Designing a nanobody against XoxI

Target, bacterial XoxI: MASTSVSRLVPASPERVWKLIGGFGSLPDWLPYICESTLLEGGRVRQLKNPDGDVIIERLVDFDDTERRYSYAIAQAPFPVVDYISTLRVHSITGRDDTAEVQWSGRFVPDGATDEEVVTLFTDIYRDGLDSLHKALG

Starting nanobody, numbered sequentially along the chain: QVQLVESGGGLVQPGGSLRLSCVDSRSDFFAYYMNWYRQAPGKERELVAALNLLRGSDYADSVKGRFTISRDNAKNTVYLQMRDLKPEDTAVYYCNLQIGSDPDSGPWGQGTQVTVSS

The predicted pose of the binder on its target:
Amino acid sequence: MASTSVSRLVPASPERVWKLIGGFGSLPDWLPYICESTLLEGGRVRQLKNPDGDVIIERLVDFDDTERRYSYAIAQAPFPVVDYISTLRVHSITGRDDTAEVQWSGRFVPDGATDEEVVTLFTDIYRDGLDSLHKALG
Amino acid sequence: QVQLVESGGGLVQPGGSLRLSCVDSRSDFFAYYMNWYRQAPGKERELVAALNLLRGSDYADSVKGRFTISRDNAKNTVYLQMRDLKPEDTAVYYCNLQIGSDPDSGPWGQGTQVTVSS
């Protein structure tokens, strides 16, 4: 079992941030390399496509609008992991209503790669995504 | 131990085509970043084509529309299809396959020579 977590401060209130990222189908709105997100199974599954048409399928595991977080699992992706669960969460900052901290974290069992390789991979993916979010909000 | 073997180079006339291959010796190898570089005599190594599993493919301006990077997951092979080759494409071509973005990740192999000459 390995895990990683990345956080980024963004120049928007937690409510504004959650409105942008809290919908399970919203990745194309803030990740420029996700061209499509098609919701299936009543919104519990998202099918994602990149510009080349490569497909990743993810399943919603938990959603909490009050805590501004959701978790998801991989249904289909080429990554060298099993038992993947990831969480996206928006934190408020005490005394700052124009700023939020966004956390993207994952836990997984590496399969076909070392712990360090998989931790580096998802750290890079989460960091890149939160940098894109910062640009979308700034 | 990861070993990258580039192949498919050779001598070709201007306007010709070649397909380069990059094979990792591990049959179950995973790569997130897949790149082709080239180095001409007296010049610095330059990125020619990149494939990222989330972002897709991207190319240097000098080769856009002529070169295509692709992957065959069943064969653990990355390709560079080169069409409409020009003398300025003459170089040693190297692949680089990485799981994470490490500036020093992955050794460089011998490469494969591409020579475009009339």

All structures and effects on binding here are computational predictions, not measurements.

1. What does D to K at position 28, in the binder's CDR1, do to the starting design? Result: The mutant scores above it and becomes the baseline. D28 has no steady contact, whereas K28 rests against target G112. Replacing a negative charge with a positive one probably suits this acidic surface.

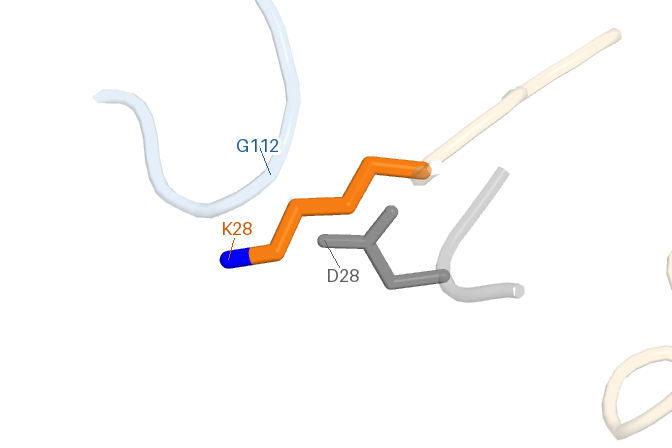
D to K at position 28 near target G112, with the old side chain gray, the new one orange and target residues blue. Throughout, dashed lines are the polar contacts of just the one model drawn; only those that persist from model to model count as bonds in the text.

2. How does F to W at position 30, also in CDR1, fare? Result: Predicted affinity is higher, and the mutation is kept. F30 lies against target P80 and L121. W30 retains both, adds target A113 and E117, and hydrogen-bonds to the G112 backbone. The larger ring likely fills the site better, and its NH offers a donor that phenylalanine lacks.

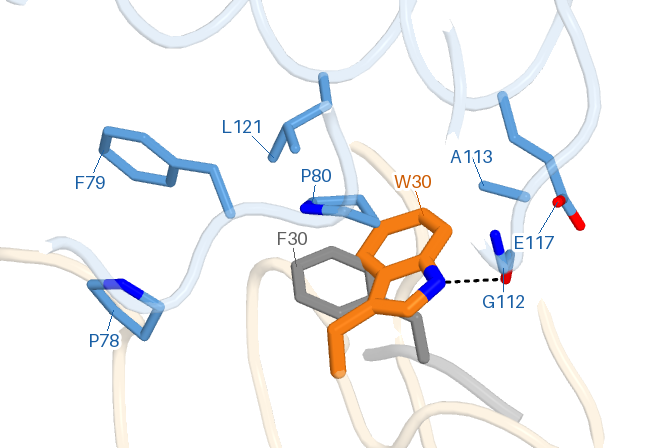
F to W at position 30, with target P80, G112, A113, E117 and L121.

3. What follows from W to L at position 30, L to R at 53 in CDR2 and S to A at 101 in CDR3? Result: The mutant scores far below the baseline. It cannot be placed reliably, so its contacts are unknown. It gives up the W30 ring and the S101 hydroxyl, which bonds to target D124 and R127. It also puts a charge where L53 meets the nonpolar target residues P78, F79 and L121.

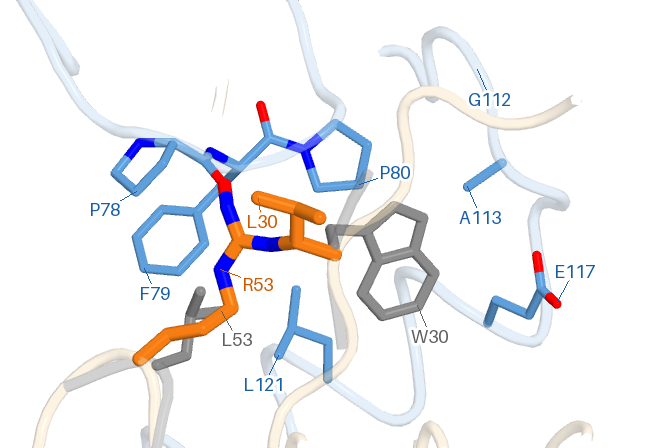
W to L at position 30 and L to R at 53, with target P78, F79, P80 and L121.

4. What about L to I at position 53, L to V at 54 and S to K at 101? Result: Predicted binding is improved, making this the new baseline. I53 keeps the same nonpolar partners. V54, like L54, sits against target Y33, F79 and I125 and bonds to N50 through its backbone. K101 trades the serine's side-chain hydrogen bonds for packing against target D124 and a salt bridge to D128. That bridge may explain the gain, but no mutation is tested alone.

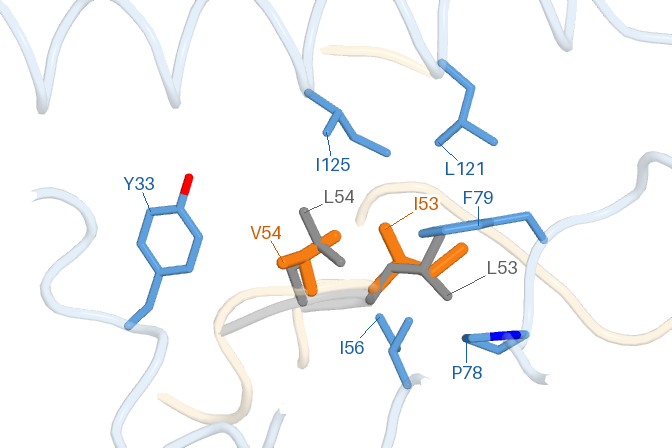
L to I at position 53 and L to V at 54, with target Y33, P78, F79, L121 and I125.

5. How do Y to V at position 32 in CDR1, L to D at 51 in CDR2 and V to I at 54 compare? Result: Predicted affinity is much lower. Y32 contacts target L121 and D124 and hydrogen-bonds to D128, while V32 reaches only L121. D51 brings a negative charge close to target D52 and D54, probably causing repulsion. The backbone bond to target N50 shifts from binder position 54 to 53, and W30 loses its hydrogen bond.

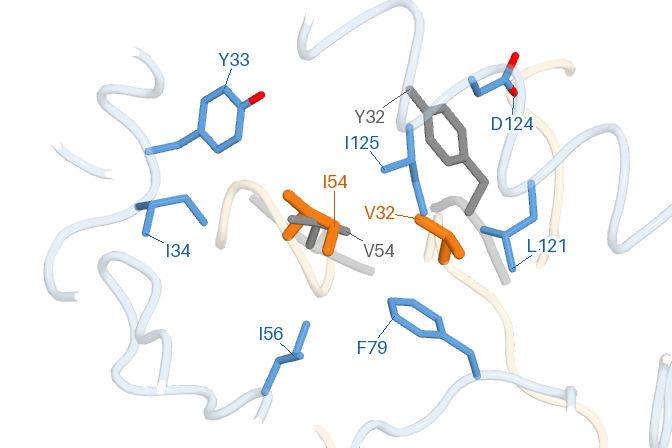
V to I at position 54 and Y to V at 32, with target Y33, F79, L121, D124 and I125.

6. What is the effect of Y to E at position 32, G to S at 56 and S to I at 57? Result: The set is predicted to be strongly deleterious. No dependable pose emerges. E32 would plausibly be repelled by target D124 and D128, and I57 lacks the hydroxyl with which S57, in CDR2, bonds to target D52.

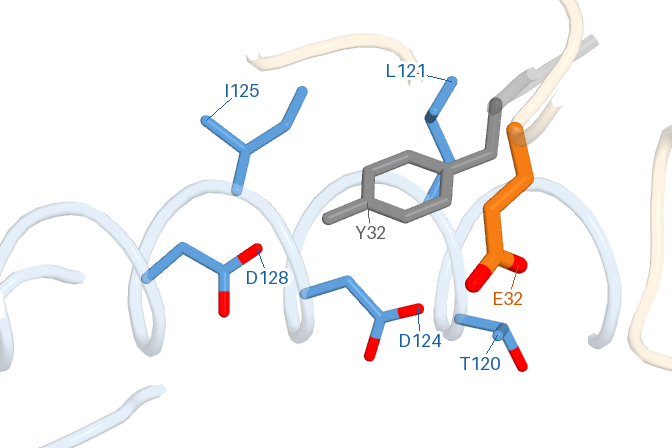
Y to E at position 32, with target L121, D124 and D128.

7. Where do W to K at position 30, G to N at 56 and K to N at 101 leave the design? Result: It scores far below the baseline. Its placement is uncertain, but lysine cannot reproduce the broad ring of W30, and neutral N101 cannot form a salt bridge with target D128.

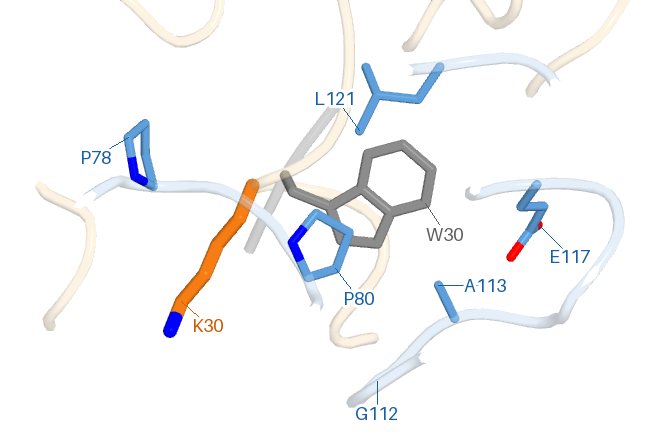
W to K at position 30, laid onto the earlier design's pose, with target P80, G112, A113, E117 and L121.

8. What happens with V to I at position 54, R to F at 55 and G to S at 56, all in CDR2? Result: Predicted binding is greatly reduced. I54 preserves the contacts of V54, and S56 meets target P51. F55 lies against target Y33, as R55 does, and gains a backbone bond to N50, but it touches D128 without the arginine's salt bridge. Losing that charge pairing is a likely cost.

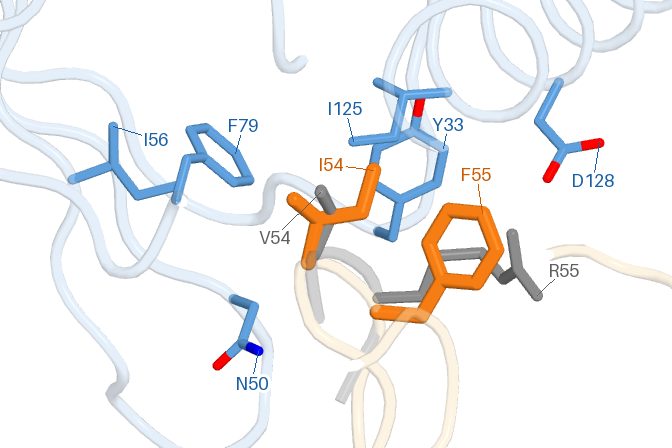
V to I at position 54 and R to F at 55, with target Y33, N50, F79, I125 and D128.

9. How does the binder respond to Y to H at position 32, I to V at 53 and R to F at 55? Result: Predicted affinity falls far below the baseline. Both H32 and F55 lose their predecessors' polar bonds to target D128, and the shorter V53 no longer reaches target L121. K101 also loses its backbone bond to target D124. The damage may be cumulative.

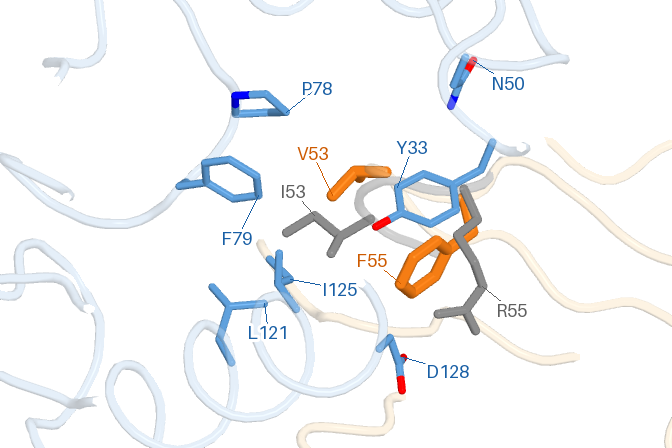
I to V at position 53 and R to F at 55, with target Y33, P78, F79, L121 and D128.

10. What comes of K to P at position 28, V to G at 54 and R to K at 55? Result: The mutant scores far lower. No trustworthy pose is found. P28 cannot keep the salt bridge that K28 makes to target D111 in the baseline, and G54 has no side chain to set against target Y33, F79 and I125. These losses leave open whether lysine could serve at 55.

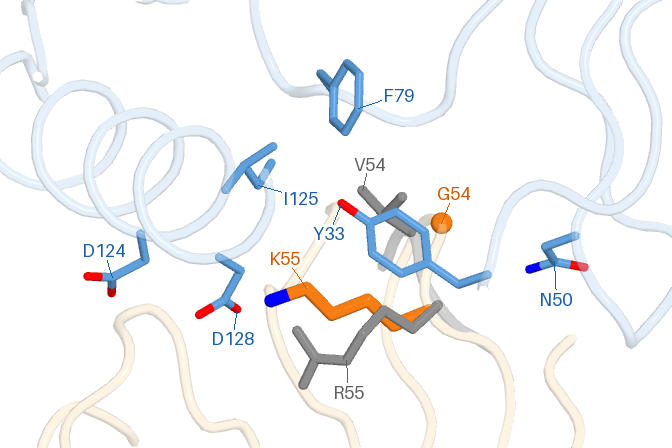
V to G at position 54 and R to K at 55, laid onto the earlier design's pose, with target Y33, F79, I125 and D128.

11. What about R to Q at position 55, G to Y at 56 and S to Y at 57? Result: A large drop in affinity is predicted. The binding arrangement is unresolved. Q55 lacks the charge that pairs with target D128, and two bulky rings may crowd the spot where small residues approach target N50 and D52.

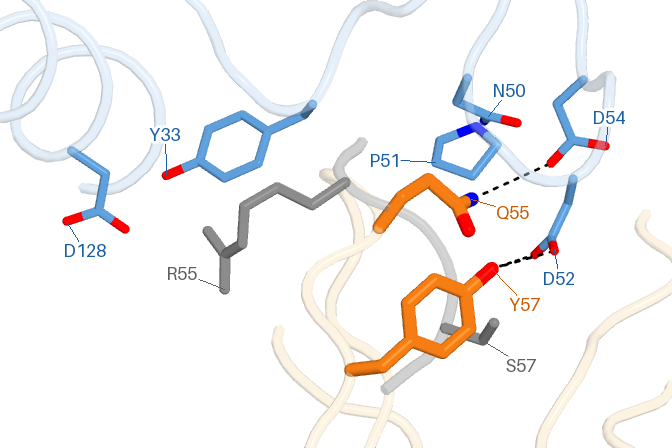
R to Q at position 55 and S to Y at 57, with target Y33, N50, D52 and D128.

12. How do W to F at position 30, V to L at 54 and K to S at 101, each restoring a starting residue, fare? Result: Predicted binding is reduced. L54 matches the contacts of V54, but F30 loses target L121 and the bond to G112. S101 keeps the backbone bond to target D124 without the bridge to D128. These changes are consistent with the ring NH and the lysine's charge being useful.

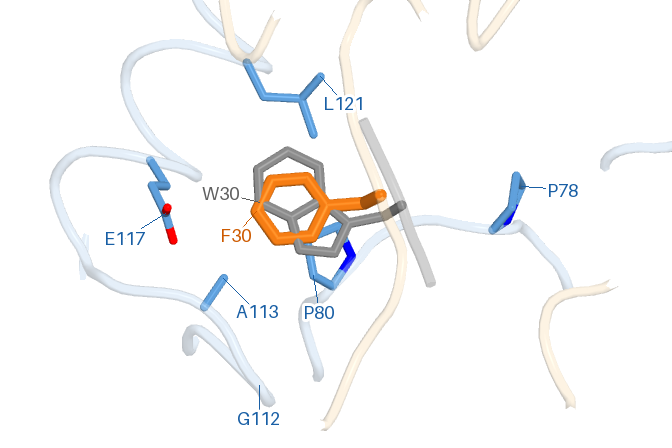
W to F at position 30, with target P80, G112, A113, E117 and L121.

13. What do F to S at position 29 in CDR1, D to E at 58 in CDR2 and I to W at 99 in CDR3 do? Result: The set is predicted to be beneficial and becomes the baseline. Positions 29 and 58 make no lasting target contact before or after. I99 rests against target E117, whereas W99 only grazes E117, T120 and L121. The contacts do not explain the gain.

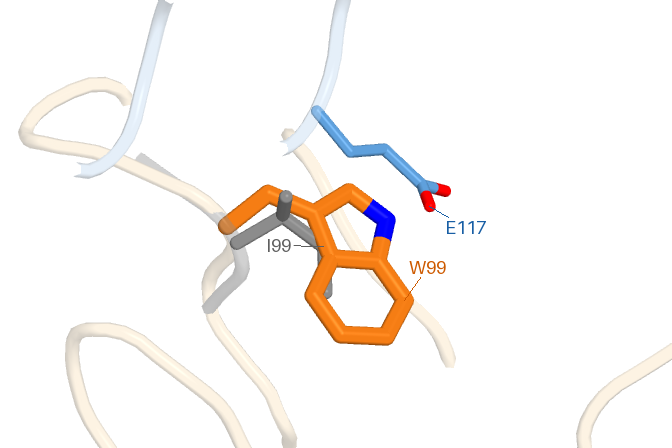
I to W at position 99, with target E117.

14. What follows from V to S at position 54, R to M at 55 and G to T at 56? Result: Predicted affinity is far lower. The mutant has no reliable pose. Small, polar S54 probably suits target Y33, F79 and I125 poorly, while M55 has length but no charge to offer target D128.

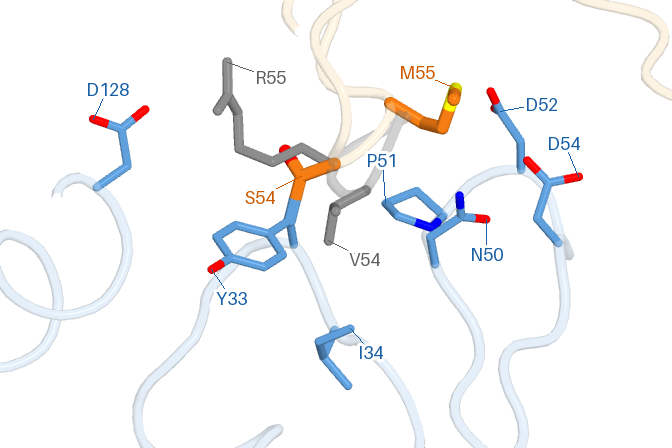
V to S at position 54 and R to M at 55, with target Y33, N50, D52 and D128.

15. How do W to F at position 30, Y to A at 32 and G to N at 100 in CDR3 compare? Result: The mutant scores below the baseline. F30 keeps the tryptophan's packing but not its bond to target G112. A32 merely brushes target L121, giving up D124 and D128, and N100 stays peripheral, like G100. W99 settles against target E116, E117 and T120, apparently without making up the losses.

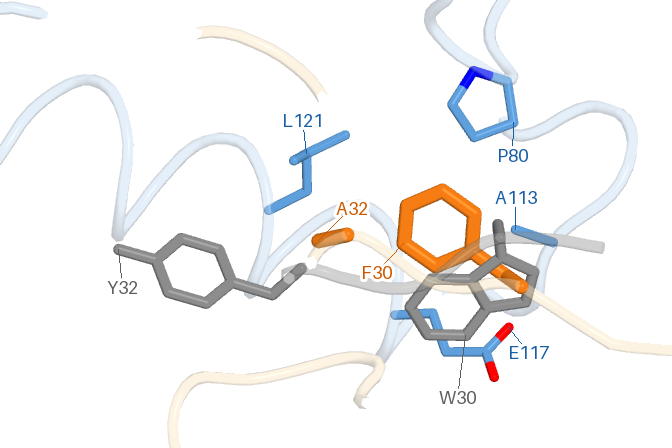
W to F at position 30 and Y to A at 32, with the old binder laid onto the new pose beside target P80, A113, E117 and L121.

16. What is the effect of K to I at position 28, S to D at 57 and K to I at 101? Result: Predicted binding is sharply reduced. The pose is too uncertain to read. Two positive charges disappear near target D111 and D128, and a negative one arrives beside target D52, all plausibly unfavorable on an acidic surface.

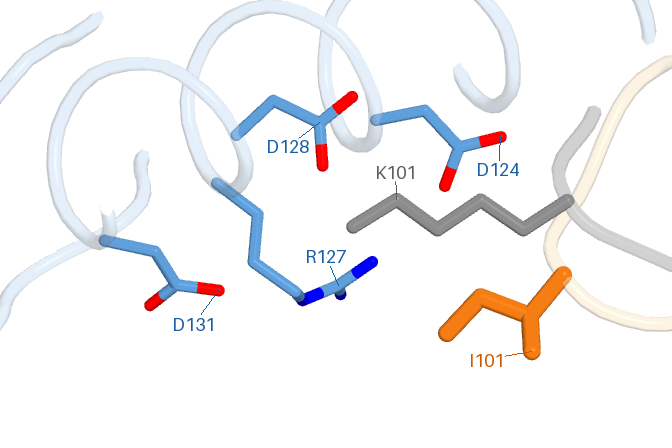
K to I at position 101, with target D124, R127, D128 and D131.

17. What does I to W at position 53 do alone? Result: The mutation is predicted to be strongly deleterious. I53 contacts target P78, F79 and L121, but W53 keeps only P78. Its backbone bonds to target N50, while that of V54 lets go. The ring is probably too bulky for a site that accommodates leucine or isoleucine.

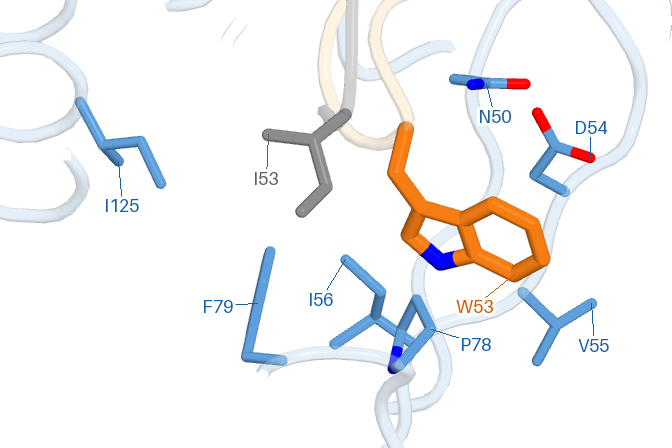
I to W at position 53, with target N50, P78 and F79.

The best design is mutant 13, which also carries the mutations of mutants 1, 2 and 4. It scores far above the start, and its interface is predicted with confidence.

Final sequence: QVQLVESGGGLVQPGGSLRLSCVDSRSKSWAYYMNWYRQAPGKERELVAALNIVRGSEYADSVKGRFTISRDNAKNTVYLQMRDLKPEDTAVYYCNLQWGKDPDSGPWGQGTQVTVSS

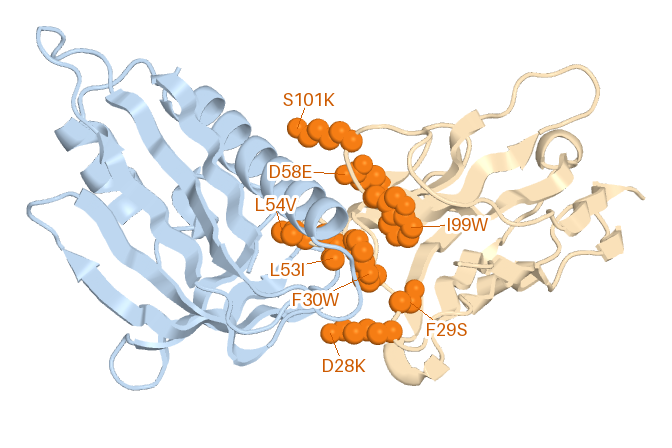
The final complex, with the target pale blue, the binder pale orange and side chains that differ from the start as orange spheres.

Against XoxI, the predictions favor close nonpolar packing bordered by hydrogen-bond donors and positive charges. Binder position 30 prefers tryptophan, which covers target P80, A113, E117 and L121 and bonds to G112. Positions 53 and 54 suit modest aliphatic side chains, I and V in the best design, against target Y33, P78, F79, L121 and I125. Binder Y32, R55 and K101 converge on target D128, while S57 offers a hydroxyl to target D52. Lysine is favored over aspartate at position 28.

The predictions argue against a bulky ring at 53, acidic residues facing the target's aspartates, and removing the partners of D128. Every mutant that replaces binder G56 also scores far lower, so glycine is the cautious choice there. Only positions 28, 30 and 53 are tested singly, and the other preferences are inferred from combined mutations.